Q: How does a binder cover a greasy patch ringed by charges? This site, on a bacterial death-on-curing family toxin from a type II toxin-antitoxin system, sets leucines, valines and a tyrosine among arginines and a glutamate.

The target is: MAEPVWLREELILYVHRRQILQHGGSLGIRDPGLLEASLARPRQVYAYEPNADMARLAAAYAWAIVRNHPFVDGNKRVALVACRVFLRLNGYDLSASAEDKYRMFMGIASGGVSEDQFTDWIREHLVPASSF

The starting 70-residue minibinder is: EEEEEEEEEEEDKAESEQLAARLEELQAAGDEAAVANHQAEIARVKLVQKGKRMMRKNPVLRKFFLDDPQ

Structure prediction before any mutation:
Amino acid sequence: MAEPVWLREELILYVHRRQILQHGGSLGIRDPGLLEASLARPRQVYAYEPNADMARLAAAYAWAIVRNHPFVDGNKRVALVACRVFLRLNGYDLSASAEDKYRMFMGIASGGVSEDQFTDWIREHLVPASSF
Amino acid sequence: EEEEEEEEEEEDKAESEQLAARLEELQAAGDEAAVANHQAEIARVKLVQKGKRMMRKNPVLRKFFLDDPQ
Repeated sequence: MAEPVWLREELILYVHRRQILQHGGSLGIRDPGLLEASLARPRQVYAYEPNADMARLAAAYAWAIVRNHPFVDGNKRVALVACRVFLRLNGYDLSASAEDKYRMFMGIASGGVSEDQFTDWIREHLVPASSF
Repeated sequence: EEEEEEEEEEEDKAESEQLAARLEELQAAGDEAAVANHQAEIARVKLVQKGKRMMRKNPVLRKFFLDDPQ
């Protein structure tokens, strides 16, 4: 596949601040190195997994952010928004109910959903993004 | 839209000016640890402001930004 448009750290920092200010929690980056590693993970997947598709790359962002917990608060919310921003930058979005998204992201955090299971779930819910 | 961009730039400028004024106060007080912490905060705020402009200027993301995409 063609190289996707990657998330920039500046976008994620803004997304995080907005999520906290709108929905509550504490501001702050808990671990800047883990934030950097989380954002680098999908590029590594693209480089080393020959069958990686858009769902796999979006899952890598969300998985890494939830599991690495780079922010003080809001990691699941940021992971969901980051996943969707990445998909939209690349012509897609997720189509799933709020309850289904909540269950899946809680499952990542608890360890009840594997990265492969999460990738398959994204793939099953991937839709073309609406254009402007 | 140009008016919204100008208002955002004015808000960001005001935030930056407030942070700069606070830095001057901390420097005058001689609290080196507080100065260093505040300099790091200024750097983070600049990155966030850049992220906001990137989101606003991308047509694919601007509608998404306004609608809170949870």

A: It has to bury nonpolar surface while leaving the charges water or a partner. Every structure and outcome here is a model's prediction, with nothing measured.

Q: Say we engineer L to A at binder position 61, which touches target V85 and L89. Gain, loss or no real change?

A: A large predicted loss, with no reliable placement of the binder. Alanine is probably too short to cover that patch.

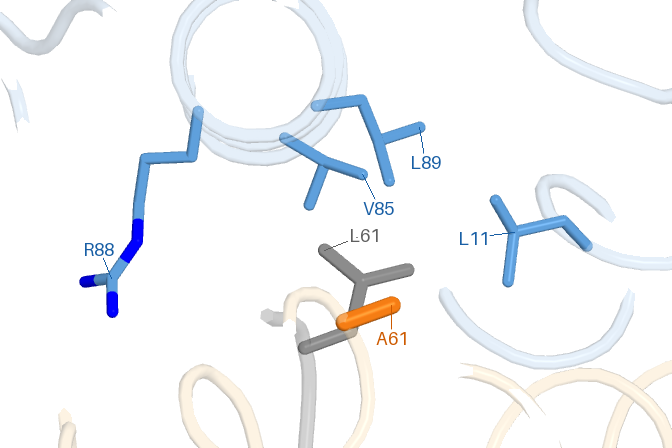
L to A at 61 near target V85 and L89, with the old side chain gray, the new orange and target residues blue. These views use one predicted model apiece and draw its polar contacts as dashes; the description keeps to bonds found in a majority of the models.

Q: Is a mutant with L to F at 47, G to E at 51, M to R at 54 and F to I at 65 worth keeping? L47 touches target E10 and L13; G51 grazes E10, L11 and Y14; M54 meets R8 and L11; F65's hydrogen bond to R18 involves backbone.

A: No, predicted binding declines sharply. No clear complex emerges, and no single substitution can be blamed.

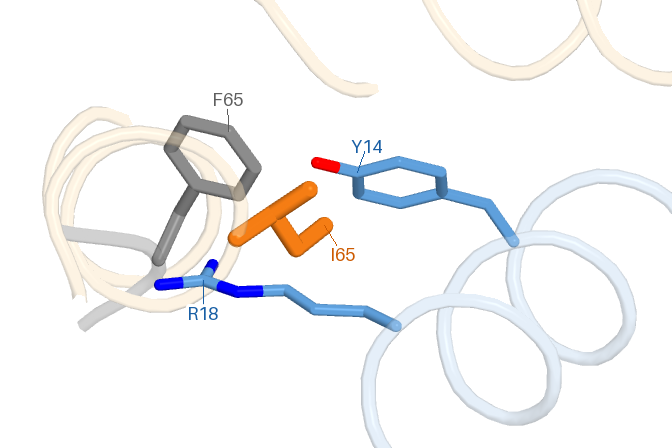
F to I at 65, overlaid on the parent's pose, near target Y14 and R18.

Q: How does G to K at 51 alone, beside target E10, L11 and Y14, compare with the parent?

A: It is predicted to bind far worse, without a settled position. Lysine probably lacks room there.

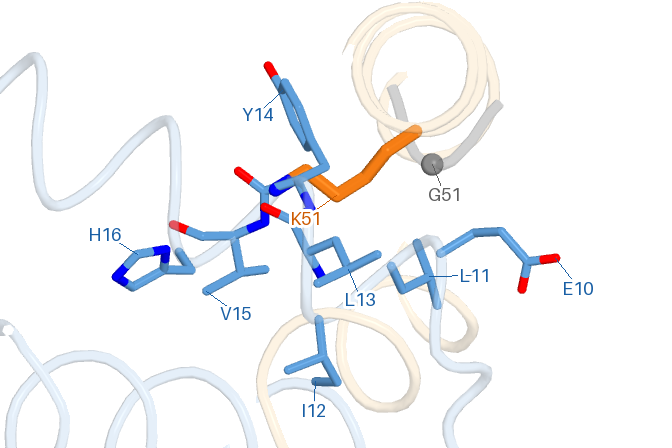
G to K at 51, overlaid on the parent's pose, near target E10, L11 and Y14.

Q: Say we make D to W at 68, which hydrogen-bonds to target Q19 and H23. Gain or loss?

A: No real change is predicted. Tryptophan lies against target V15 and R18, perhaps trading polar bonds for comparable packing.

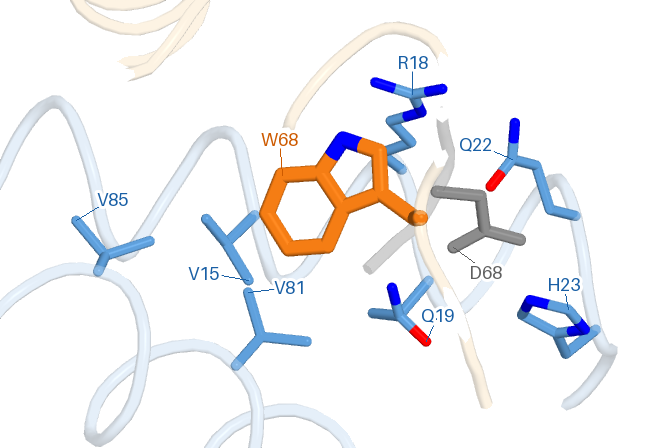
D to W at 68 near target V15, R18, Q19 and H23.

Q: Would we keep N to T at 58, L to F at 61, F to M at 64 and Q to R at 70? N58 grazes target L89, L61 touches V85 and L89, F64 covers V81, R84, V85 and R88, and Q70 has a backbone hydrogen bond with K101.

A: No, modelled binding falls steeply. T58 and F61 keep their partners, but M64 misses V81 and R70 has no lasting contact. Either loss, or F61's bulk, might matter.

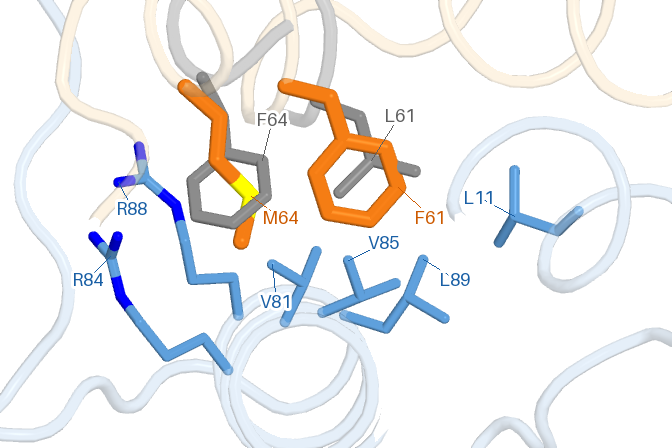
F to M at 64 and L to F at 61 near target V81, V85 and L89.

Q: How does the binder compare after E to D at 15, K to Y at 50, K to Y at 63 and D to N at 67? E15 pairs with target R17, K50 pairs with E10 near R8, K63 touches F132, and D67 grazes R18.

A: Predicted binding is far worse, and placement uncertain. Disturbed salt bridges are one possible cause.

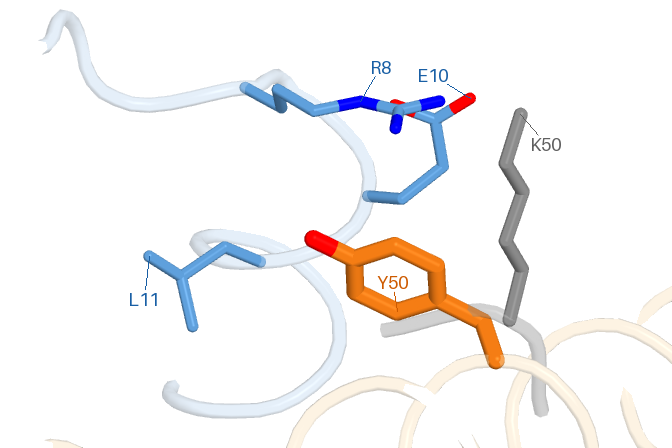
K to Y at 50 near target R8, E10 and L11.

Q: Say we combine K to E at 13, K to V at 52, V to S at 60 and K to H at 63. K13 has no stable partner, K52 touches target Y14, V60 meets R88 through packing and a backbone hydrogen bond, and K63 touches F132. Gain or loss?

A: A large computed loss, without a dependable complex. Shorter or more polar side chains may sacrifice packing.

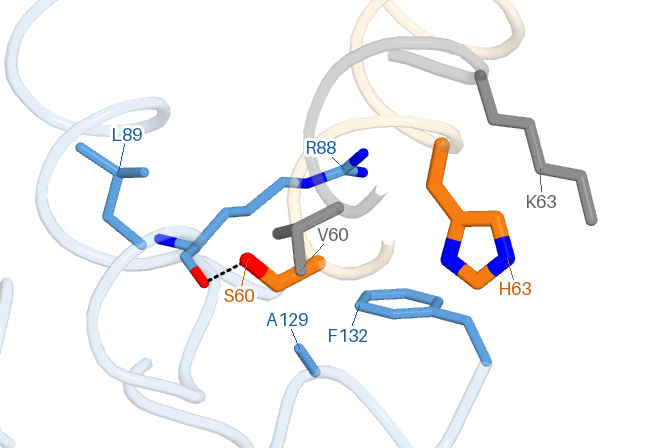
V to S at 60 and K to H at 63 near target R88, L89 and F132.

Q: Is K to F at 50 worth adopting? That lysine pairs with target E10 but sits near positive R8.

A: No, expected binding drops sharply and the binder finds no clear position. The salt bridge plausibly outweighs any repulsion, or a ring fits badly; both ideas suit the earlier tyrosine mutant too.

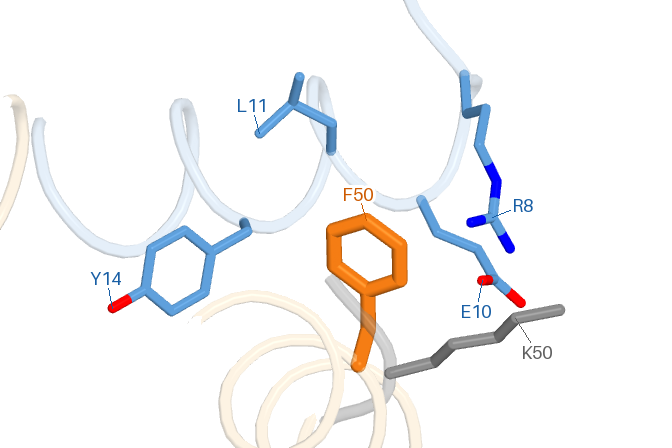
K to F at 50 near target R8 and E10.

Q: How does F to S at 65 compare, given F65's backbone hydrogen bond with target R18?

A: It is predicted to bind comparably. Serine only grazes target R84, while binder D68 pairs with R84 and M54 leaves target L11. These shifts may cancel.

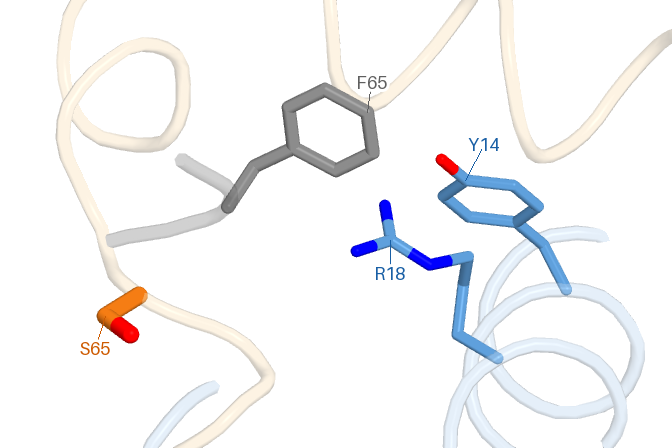
F to S at 65 near target Y14 and R18.

Q: Say we make V to I at 48, P to E at 59, F to Y at 64 and L to H at 66. V48 touches target L13, Y14 and R17; F64 covers V81, R84, V85 and R88; P59 grazes F132, and L66 grazes R18. Gain or loss?

A: A predicted loss. I48 keeps its partners, E59 and H66 have no lasting ones, and Y64 misses V81. That echoes methionine at 64, though neither mutant isolates the position.

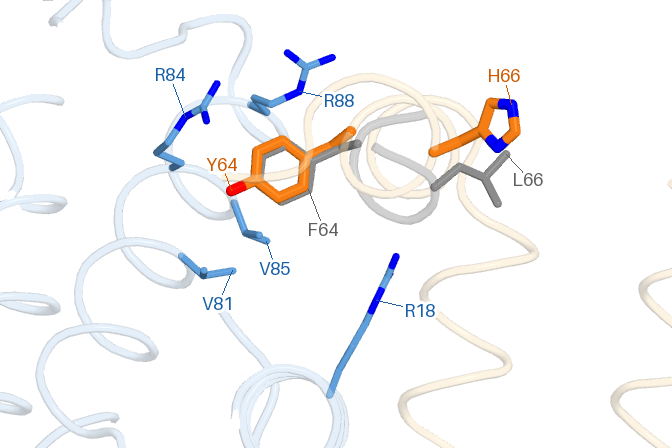
F to Y at 64 and L to H at 66 near target R18, V81 and R84.

Q: Would we keep E to A at 17, R to N at 44, K to R at 52 and D to E at 67? Binder E17 and R44 lack stable contacts, K52 touches target Y14, and D67 grazes R18.

A: Yes, predicted binding improves, and this becomes the parent. A17 stays free, N44 grazes target L13 and I29, R52 keeps Y14, and E67 grazes F132. Binder V60, F65 and D68 gain target L89, V15 and R84 respectively, though M54 and M55 leave L11 and V60 loses its hydrogen bond. The binder may seat better overall, but credit cannot be assigned.

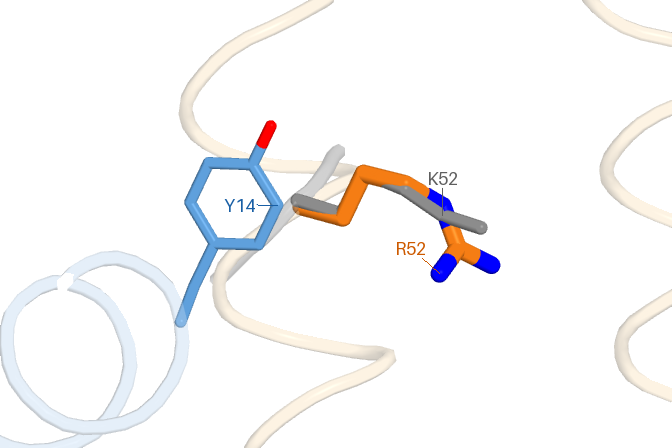
K to R at 52 beside target Y14.

Q: How does D to L at 68 compare, now that the aspartate pairs with target R84?

A: Modelled binding is comparable, so the parent stands. Leucine reaches target V81 while binder F65 leaves it, possibly an even exchange.

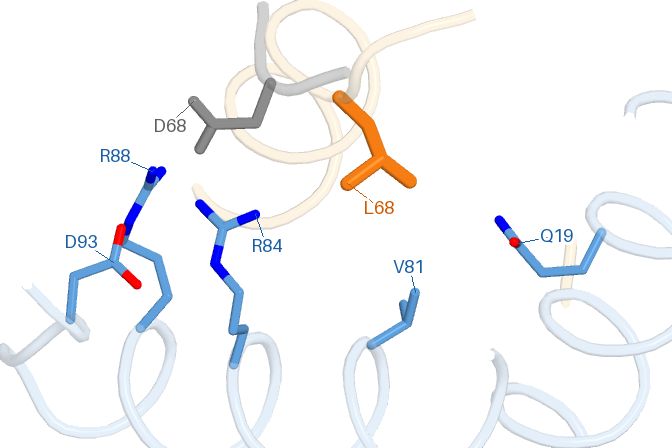
D to L at 68 near target V81, R84 and R88.

Q: Say we engineer V to A at 48, which rests on target L13, Y14 and R17. Gain or loss?

A: A predicted gain, carried forward into the parent. Alanine keeps L13 and R17, and binder N44 settles against target I29, although D68 loses target R84 and K63 nears positive R88. A smaller side chain may let the helix sit closer.

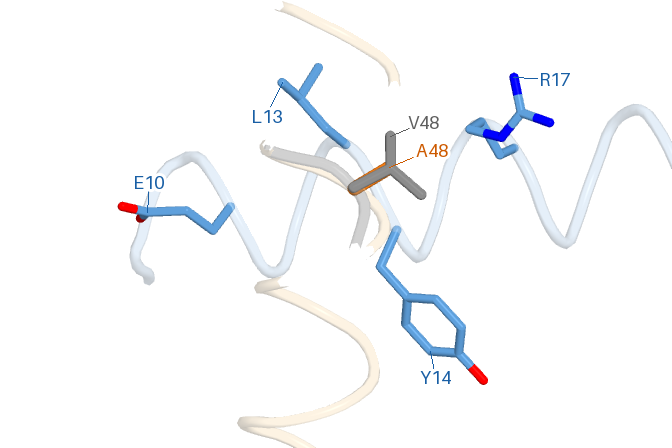
V to A at 48 near target L13, Y14 and R17.

Q: Is E to A at 25, which has no lasting target contact, worth keeping?

A: Not especially; predicted binding barely changes. Alanine finds no partner either, presumably lying outside the interface.

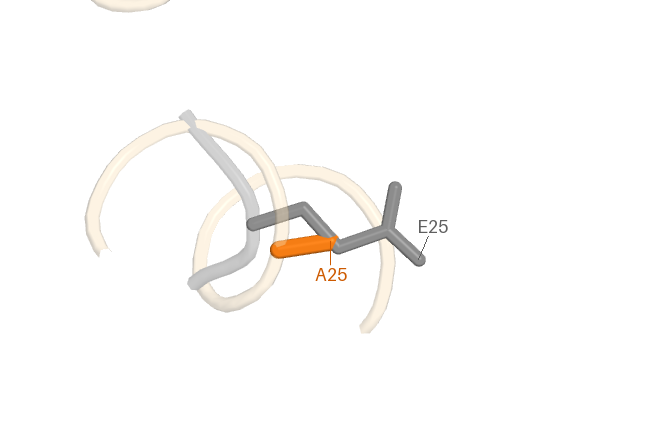
E to A at 25, with no target residue close enough to draw.

Q: How does G to A at 51 compare, where glycine skims target E10, L11 and Y14?

A: It is predicted to bind far worse. Alanine presses on Y14, and binder N44 and L47 meet target R17. Meanwhile binder E15, N44 and A48 lose target R17, I29 and L13 respectively. Even a methyl group seems to displace the helix.

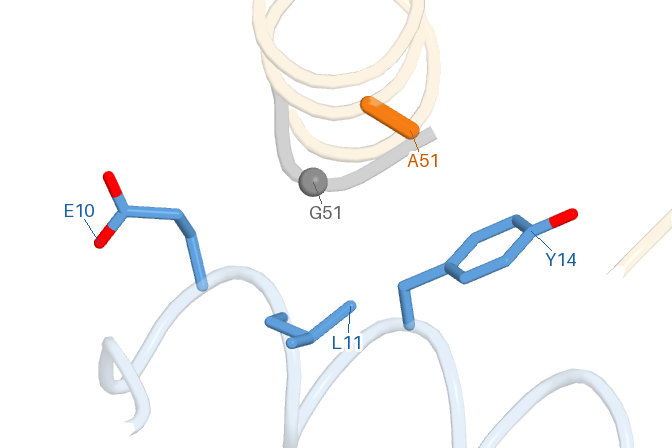
G to A at 51 near target E10, L11 and Y14.

Q: Say we make M to F at 54, which touches target R8 and E10. Gain or loss?

A: A predicted loss. Phenylalanine keeps only R8, and binder K50 loses its salt bridge to E10. The rigid ring may fit less well than flexible methionine.

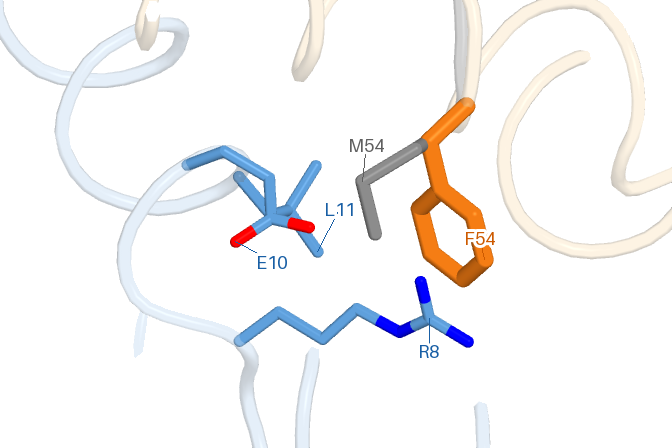
M to F at 54 near target R8, E10 and L11.

Q: Which design comes out best?

A: The predictions favor the one carrying E to A at 17, R to N at 44, V to A at 48, K to R at 52 and D to E at 67, whose complex is modelled with confidence.

Its sequence is: EEEEEEEEEEEDKAESAQLAARLEELQAAGDEAAVANHQAEIANVKLAQKGRRMMRKNPVLRKFFLEDPQ

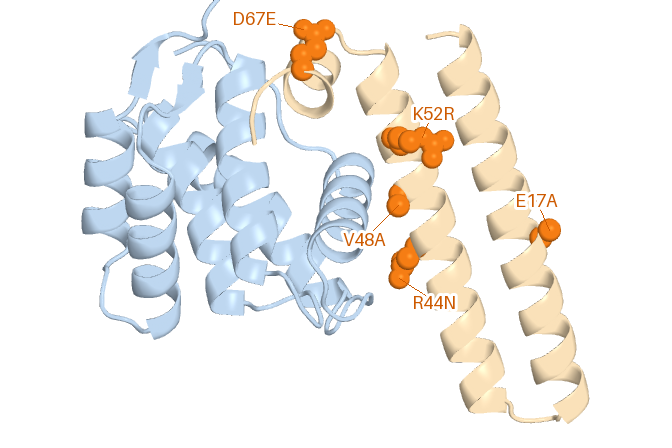
The final complex, with the target pale blue, the binder pale orange and substituted side chains as orange spheres.

Q: What does this target want from a binder?

A: The predictions favor a helix lying close against target L13 and Y14, with glycine at binder position 51 and alanine at 48. Around it, they favor lysine at 50 pairing with target E10 and flexible methionine at 54. Binder E15 also pairs with target R17, though its contribution is not isolated.

On the neighboring nonpolar patch, they favor leucine at 61 against target L11 and L89 and, less certainly, phenylalanine at 64 reaching V81. Binder positions 25, 65 and 68 tolerate the single substitutions tried. The predictions argue against adding a side chain at 51, placing rings at 50 or 54, or shrinking 61.